Substitutions in a minibinder against a SnoaL-like protein

The target is a SnoaL-like domain-containing protein from leotiomyceta.

Target sequence: MGSAHPPKEDSIVAFEQVLPELKKTLVHLRHDYNKHEPEYFAAVENLSDHDLVGFSADNFESVRAATSAYGIHLFGKLRIPAMSDPSGPAYVHFRIFIGGGDEPPKLHCIHTEERDDPSGGKTYKAIFTKDDELEWFDT

Starting binder: GPSPLERARHSKHLSRFAQRLAREYLRLDRLVRQGRATPAERRERDRVELLIEAVFSGDEEAAARAARQ

Folding the sequences together gives this model.
């Protein structure tokens, strides 16, 4: 994977193409997870849907790129403006697929993470902090 | 006129350069995976991969380095 940098022209083009789907998907994902796995979106439980998805390209702060046998993958770090604490959970990680043909860029997923805790339990999150680095994720 | 980044916000298409890189990578990668690539084609696949990673992440210095290889 390439190193993380502020997005430039082609990443911004790709982001703008998927932005409507990204907003819809985030709202649906929070709704679905809150049914049985509310820990994932606990950090944003008090935001309205409107405030949850109040971002634009100005909030697309960092991107990493990778290749696979199927095409190009962009992993992005996106700030939720309604989350005002700069040291707290305020970021979504998302993935875009670019197939190399005439088809537009597509939203692959919004990252949801299950991670082992040093205490032996697990943590679950979909809202990340400024210090959480972009890594490869499948889901 | 508007900045390159502002133009990108309104563009419906990736740059022609980015589109060409994507197509060339996939062509070369297929040859490598099929065991049909020459050593030169394998090296070119690797160079194009680095160039894609740099271009799409916005790392202009890495893009310049990869283009010189």
């Amino acid at each position: 994977m390439g190193s993380a940098h502020p997005p430039k022209e082609d990443s911004i083009v790709a982001f703008e193409q998927v932005l409507p789907e990204l907003k819809k998907t985030l709202v649906h994902l929070r709704h679905d997870y809150n049914k049985h796995e509310p820990e994932y979106f606990a950090a944003v439980e008090n935001l309205s849907d409107h405030d949850l998805v109040g971002f634009s390209a100005d909030n697309f702060e960092s991107v990493r790129a990778a290749t696979s046998a199927y095409g190009i993958h962009l992993f992005g770090k996106l700030r939720i403006p309604a989350m005002s604490d700069p040291s707290g959970p305020a970021y979504v990680h998302f993935r875009i697929f670019i197939g190399g043909g005439d088809e537009p860029p597509k939203l692959h997923c919004i990252h949801t993470e299950e991670r082992d805790d040093p205490s032996g339990g697990k943590t679950y999150k979909a809202i990340f902090t400024k210090d959480d680095e972009l890594e490869w994720f499948d889901t | 006129g508007p900045s390159p980044l502002e133009r990108a916000r309104h563009s419906k298409h990736l740059s022609r350069f980015a589109q060409r890189l994507a197509r060339e990578y996939l062509r070369l990668d297929r040859l490598v995976r099929q065991g049909r690539a020459t050593p030169a084609e394998r090296r070119e696949r690797d160079r194009v991969e680095l160039l894609i990673e740099a271009v799409f992440s916005g790392d202009e210095e890495a893009a310049a380095r990869a283009a010189r290889q």

All structures and outcomes here are computed predictions, not experimental measurements.

Trial 1. What happens with Lys12Arg, Leu14Ala and Ala18Val? In the binder's first loop, Lys12 grazes target Gln17 and Leu14 rests against target Asp10, Val13 and Ile98. Ala18, in helix 2, meets target Asp10.

Prediction: By the model, the variant is less likely to bind than the start, which remains the running best. The pose shifts and Val18 reaches target Ile98, but Arg12 has no stable partner and Ala14 keeps little contact. Losing leucine's nonpolar bulk may be the cost.

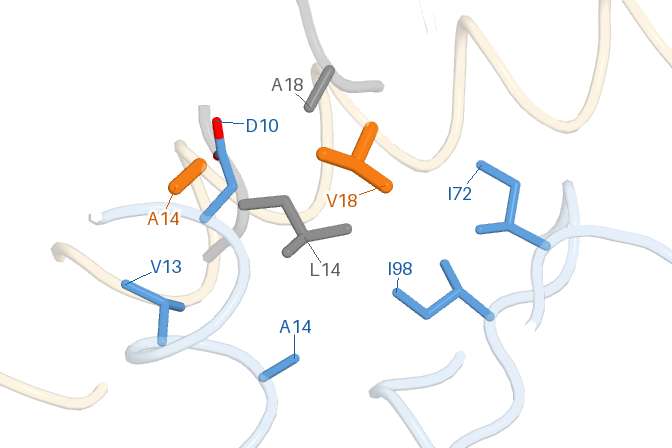
Leu14Ala and Ala18Val near target Asp10, Val13 and Ile98, with old side chains gray, new ones orange and target residues blue. Here and below, any dashes link polar atoms that lie close in one sampled model; some don't hold up in repeat predictions, and the text doesn't count them.

Trial 2. What does Asp59Glu do to a binder loop residue lying against target His5?

Prediction: Binding becomes more likely, and this is the new running best. Glu59 has no lasting contact, but binder Ala22, Arg23 and Ala54 engage target Ile72, Gly100 and Lys8, respectively, so the benefit may be indirect.

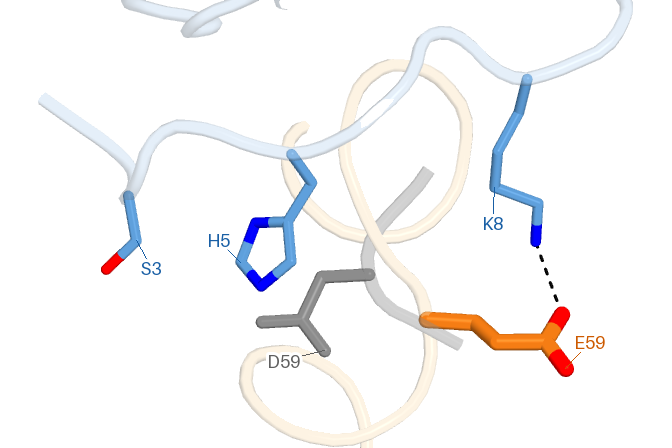
Asp59Glu near target Ser3, His5 and Lys8.

Trial 3. How does Ser15Tyr fare? This loop serine hydrogen-bonds to target Asp10 through both backbone and side chain.

Prediction: The model makes it far less likely to bind. Tyr15 moves to target Ile98, Pro104 and Pro105 and bonds to the Glu103 backbone. The Asp10 bonds vanish, probably because the ring cannot fit where serine sits.

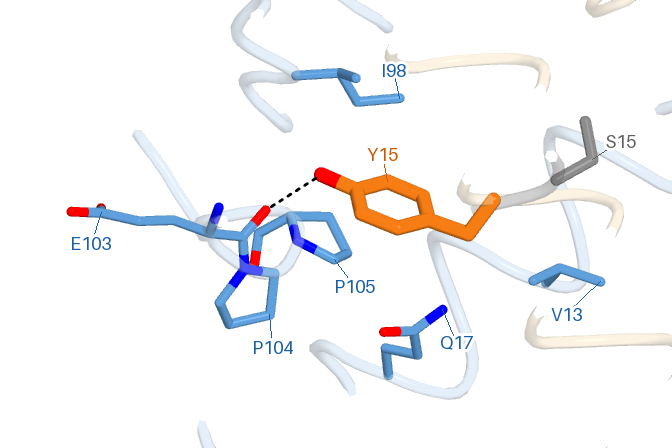
Ser15Tyr near target Ile98, Glu103, Pro104 and Pro105, with the old binder overlaid on the new pose.

Trial 4. What about Ser15Leu, Arg23Asn and Glu59Ile? Ser15 bonds to target Asp10, Arg23 in helix 2 touches target Gly100, and Glu59 lacks a regular partner.

Prediction: Binding is less likely. Asn23 keeps target Gly100 and Ile59 meets His5, while Leu15 trades target Asp10 for Val13, Gln17 and Pro105. The missing serine hydroxyl is a plausible cause.

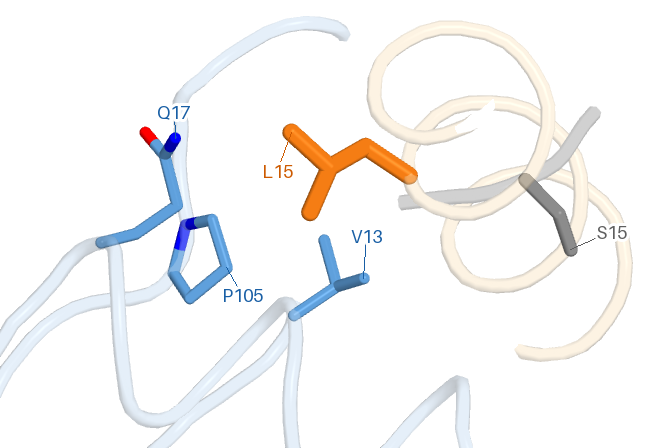
Ser15Leu near target Val13, Gln17 and Pro105, with the old binder overlaid on the new pose.

Trial 5. What follows from Ser57Arg and Gly58Ala? Ser57, ending helix 3, contacts target Val63, and Gly58 brushes target His5 and Lys8.

Prediction: This design is far less likely to bind and docks differently. Arg57 holds nothing steadily, and Ala58 only skims target His108, Cys109, Asp138 and Thr139. The original site may lack room for the larger pair.

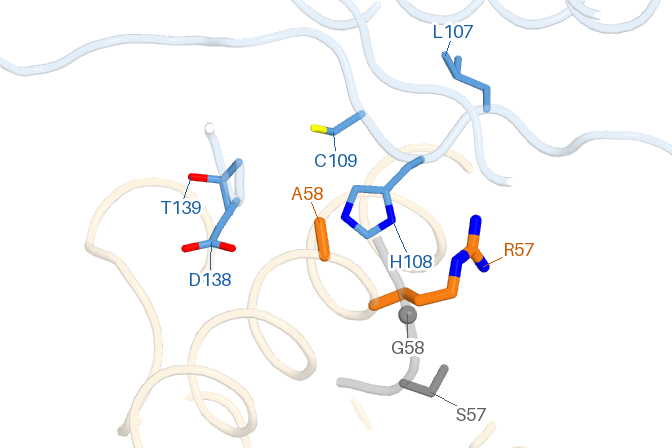
Ser57Arg and Gly58Ala near target His108, Cys109, Asp138 and Thr139, with the old binder overlaid on the new pose.

Trial 6. What do Ala54Gly and Phe56Leu do in helix 3? Both original backbones bond to target Lys8. Phe56 also bonds to target Ser11 and nestles among Asp10, Ile72, Leu74 and Ile98.

Prediction: Binding is far less likely, and the model cannot place the binder reliably. Leucine may underfill the hydrophobic patch, and glycine may loosen the helix.

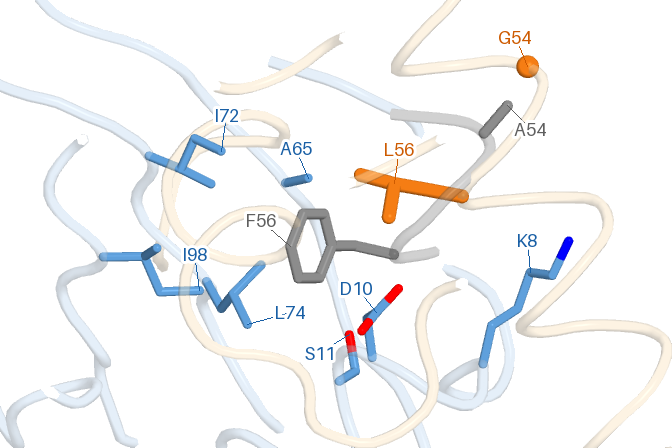
Phe56Leu and Ala54Gly overlaid on the earlier pose, near target Lys8, Ile72, Leu74 and Ile98.

Trial 7. How do Leu5Arg, Ala8Leu and Val55Leu fare? In helix 1, Leu5 touches target Lys8 and Glu9, and Ala8 touches target Glu9 and Ile12. Val55, in helix 3, meets target Asp10.

Prediction: Together they make binding less likely. Leu8 contacts target Glu9 and Val13, but Arg5 and Leu55 make only glancing contact, suggesting a poorer fit.

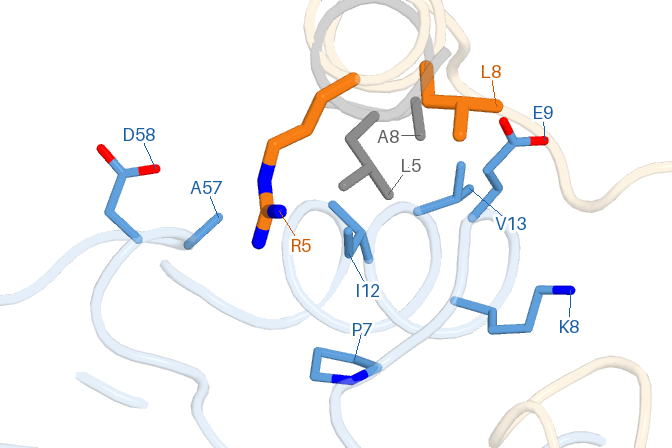
Leu5Arg and Ala8Leu near target Glu9, Ile12, Val13 and Asp58.

Trial 8. What comes of Ser11Asn, Tyr25Arg and Asp29Arg? Loop residue Ser11 touches target Val13 and bonds to Gln17. In helix 2, Tyr25 bonds to target Thr67, and Asp29 grazes target Ser68 and Ala69.

Prediction: By the model, binding is far less likely. Asn11 bonds to target Glu9, Arg25 switches its bond to the target's Ser68 backbone, and Arg29 stays peripheral. Helix 1 contacts also rearrange, and no single cause is separable.

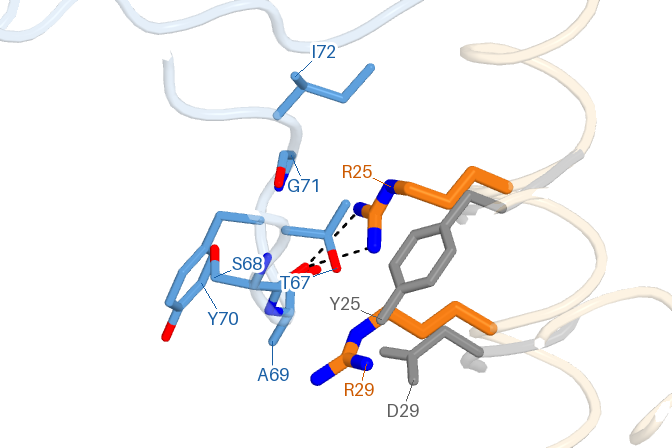
Tyr25Arg and Asp29Arg near target Thr67, Ser68, Ala69 and Gly71.

Trial 9. What about Pro4Gly, Ser11Arg and Ser57Thr? Pro4, in helix 1, touches target Glu9; Ser11 contacts target Val13 and Gln17; Ser57 meets target Val63.

Prediction: The variant is more likely to bind and becomes the running best. Gly4 contributes little contact, Arg11 forms a salt bridge with target Asp10, and Thr57 reaches target His5, Val63, Arg64 and Ala65. Charge pairing and threonine's extra methyl may both help.

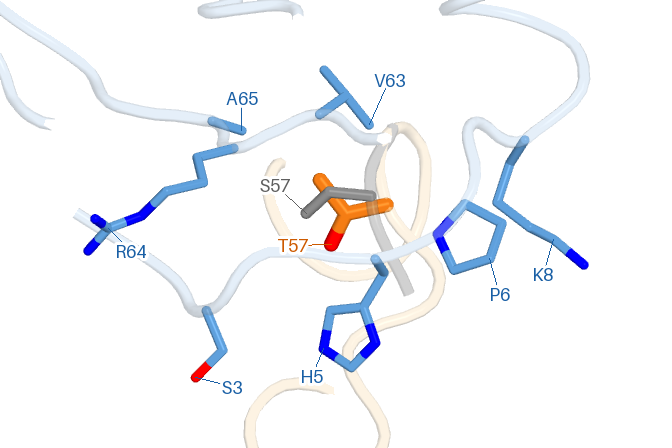
Ser57Thr near target His5, Val63, Arg64 and Ala65.

Trial 10. What does the reversal Gly4Pro do, where glycine just brushes target Glu9?

Prediction: Binding is about equally likely, and the running best keeps glycine. Proline regains contact with target Glu9, apparently to little effect, so trial 9's gain probably comes from its other substitutions.

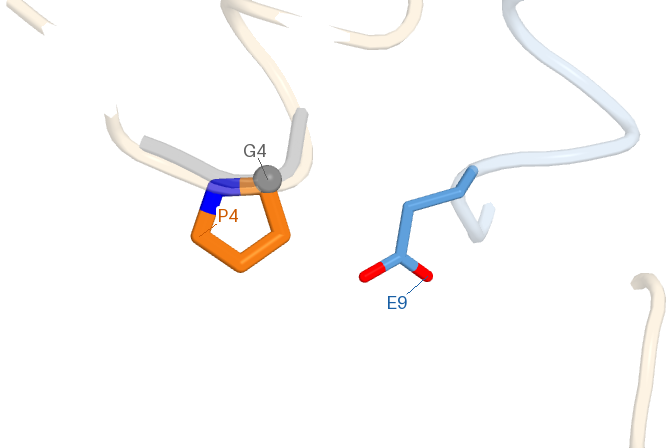
Gly4Pro beside target Glu9.

Trial 11. How do Leu14Ala, Glu53Ile and Phe56Ala fare? Leu14 and Phe56 share target Asp10 and Ile98, while Glu53 in helix 3 skims target Met1, Gly2 and Ala65.

Prediction: The design is far less likely to bind. It relocates, with Ala14 disengaged, Ile53 on target Val27 and Asp49, and Ala56 on target Lys24, Val27 and His28. Removing two large nonpolar side chains probably dismantles the interface core.

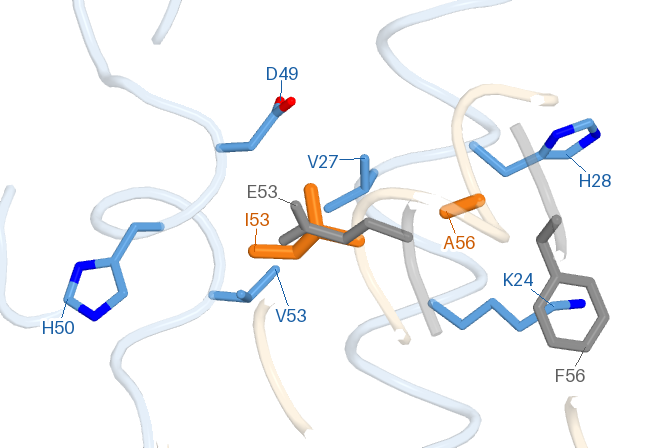
Phe56Ala and Glu53Ile near target Lys24, Val27, His28 and Asp49, with the old binder overlaid on the new pose.

Trial 12. What does Glu59Gln do, now that Glu59 hydrogen-bonds to target His5?

Prediction: The likelihood of binding is essentially unchanged, and Glu59 stays. Gln59 touches target His5 without the bond, suggesting that neither bond nor charge is essential.

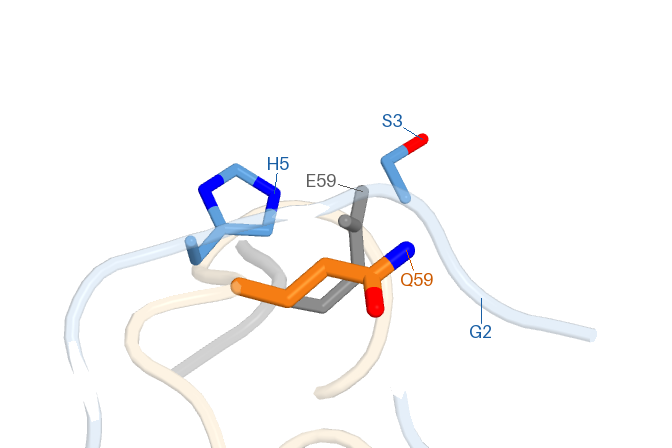
Glu59Gln near target Gly2, Ser3 and His5.

Trial 13. What follows from Lys12Met, Arg23Gln and Leu26Phe? Lys12 grazes target Val13 and Gln17, Arg23 meets target Gly100, and Leu26 in helix 2 lies against target Tyr70 and Gly71.

Prediction: The model finds binding less likely. Met12's backbone bonds to target Gln17, Gln23 loosens its contact, and Phe26 meets target Tyr70 and Gly100. The ring may displace nearby contacts, since binder Tyr25 loses its bond to target Thr67 and binder Phe56 leaves target Ile72.

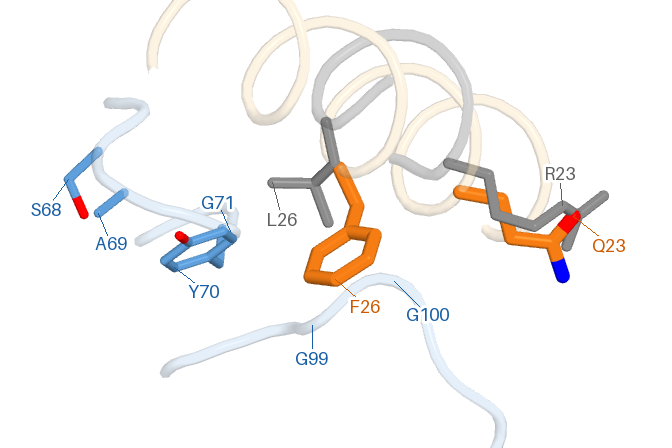
Leu26Phe and Arg23Gln near target Tyr70, Gly71 and Gly100.

Trial 14. What about Arg11Asn and Ser15His, at two loop positions that engage target Asp10?

Prediction: Binding becomes far less likely. Asn11 retains only target Val13, and His15 moves to target Pro104 and Pro105. Releasing the aspartate is the likely reason.

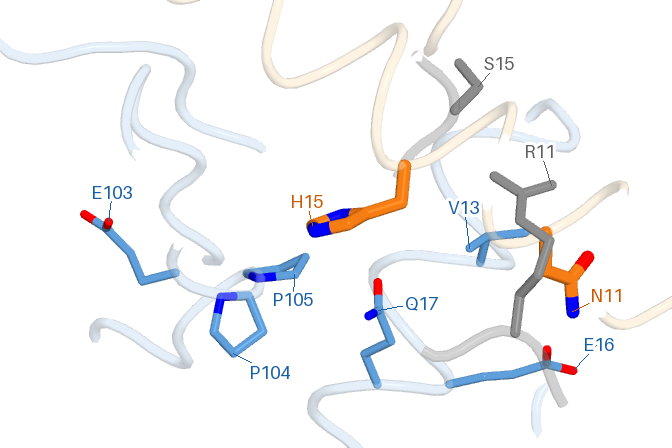
Ser15His and Arg11Asn near target Val13, Pro104 and Pro105, with the old binder overlaid on the new pose.

Trial 15. How do Asp29Asn and Glu59Ser fare? Asp29 skims target Ser68 and Ala69, and Glu59 bonds to target His5.

Prediction: By the model, this variant is more likely to bind, and it becomes the running best. Both new residues touch only lightly, but binder Tyr25 and Glu53 gain bonds to the backbones of target Ser68 and Ser3, respectively. Shedding negative charge may help, though the direct contacts do not explain the gain.

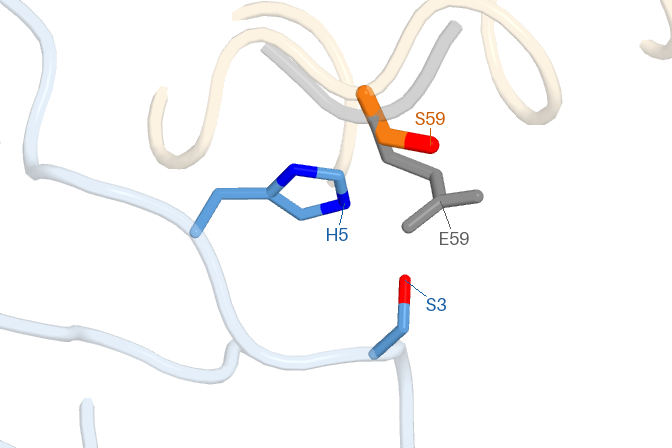
Glu59Ser near target Ser3 and His5.

Trial 16. What comes of Arg9Tyr, Ala18Met and Arg33Pro? Arg9, in helix 1, forms salt bridges with target Glu16 and Asp58. In helix 2, Ala18 touches target Asp10 and Arg33 touches target Ala69.

Prediction: The result is less likely to bind. Met18 keeps target Asp10, but Tyr9 and Pro33 disengage. The lost salt bridges probably matter, and proline may distort its helix.

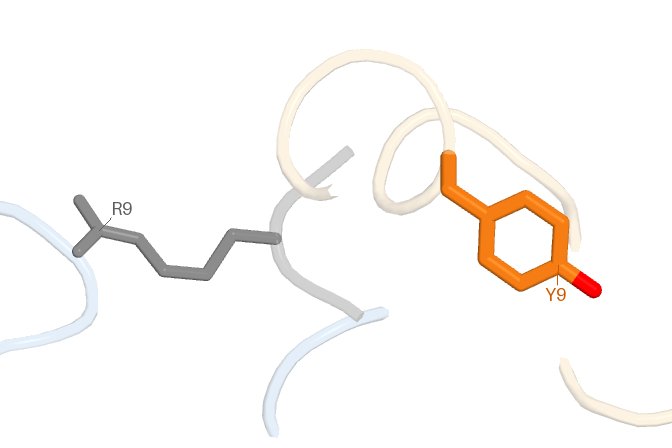
Arg9Tyr, with the old binder overlaid on the new pose and no target residue close enough to draw.

The overall best comes from trial 15 and is, by the model, far more likely to bind than the start. It carries Pro4Gly, Ser11Arg, Asp29Asn, Ser57Thr and Asp59Ser.

Final binder: GPSGLERARHRKHLSRFAQRLAREYLRLNRLVRQGRATPAERRERDRVELLIEAVFTGSEEAAARAARQ

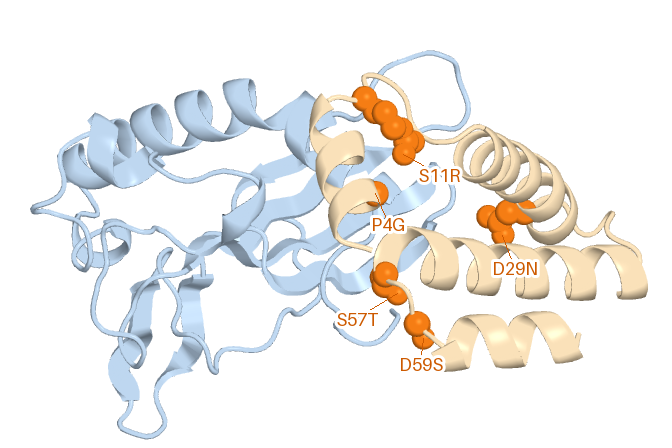
The final complex, with the target pale blue, the binder pale orange and side chains that differ from the start as orange spheres.

The predictions favor a binder that surrounds target Asp10 with a positive Arg11 and a small, hydrogen-bonding Ser15. Beside these, they favor nonpolar bulk: Leu14 against target Val13 and Ile98, and aromatic Phe56 against target Ile72, Leu74 and Ile98. Around that core, binder Arg9 pairs with target Glu16 and Asp58, binder Tyr25 and Leu26 cover target Thr67, Ser68 and Tyr70, and a compact Thr57 fits by target Val63. Most of these preferences are inferred from combined substitutions.

Binder position 4 accepts glycine or proline, and position 59 accepts several polar residues. The predictions disfavor bulky residues at binder position 15, along with combinations that shrink Leu14 or Phe56, crowd positions 57 and 58, or remove the arginine salt bridges.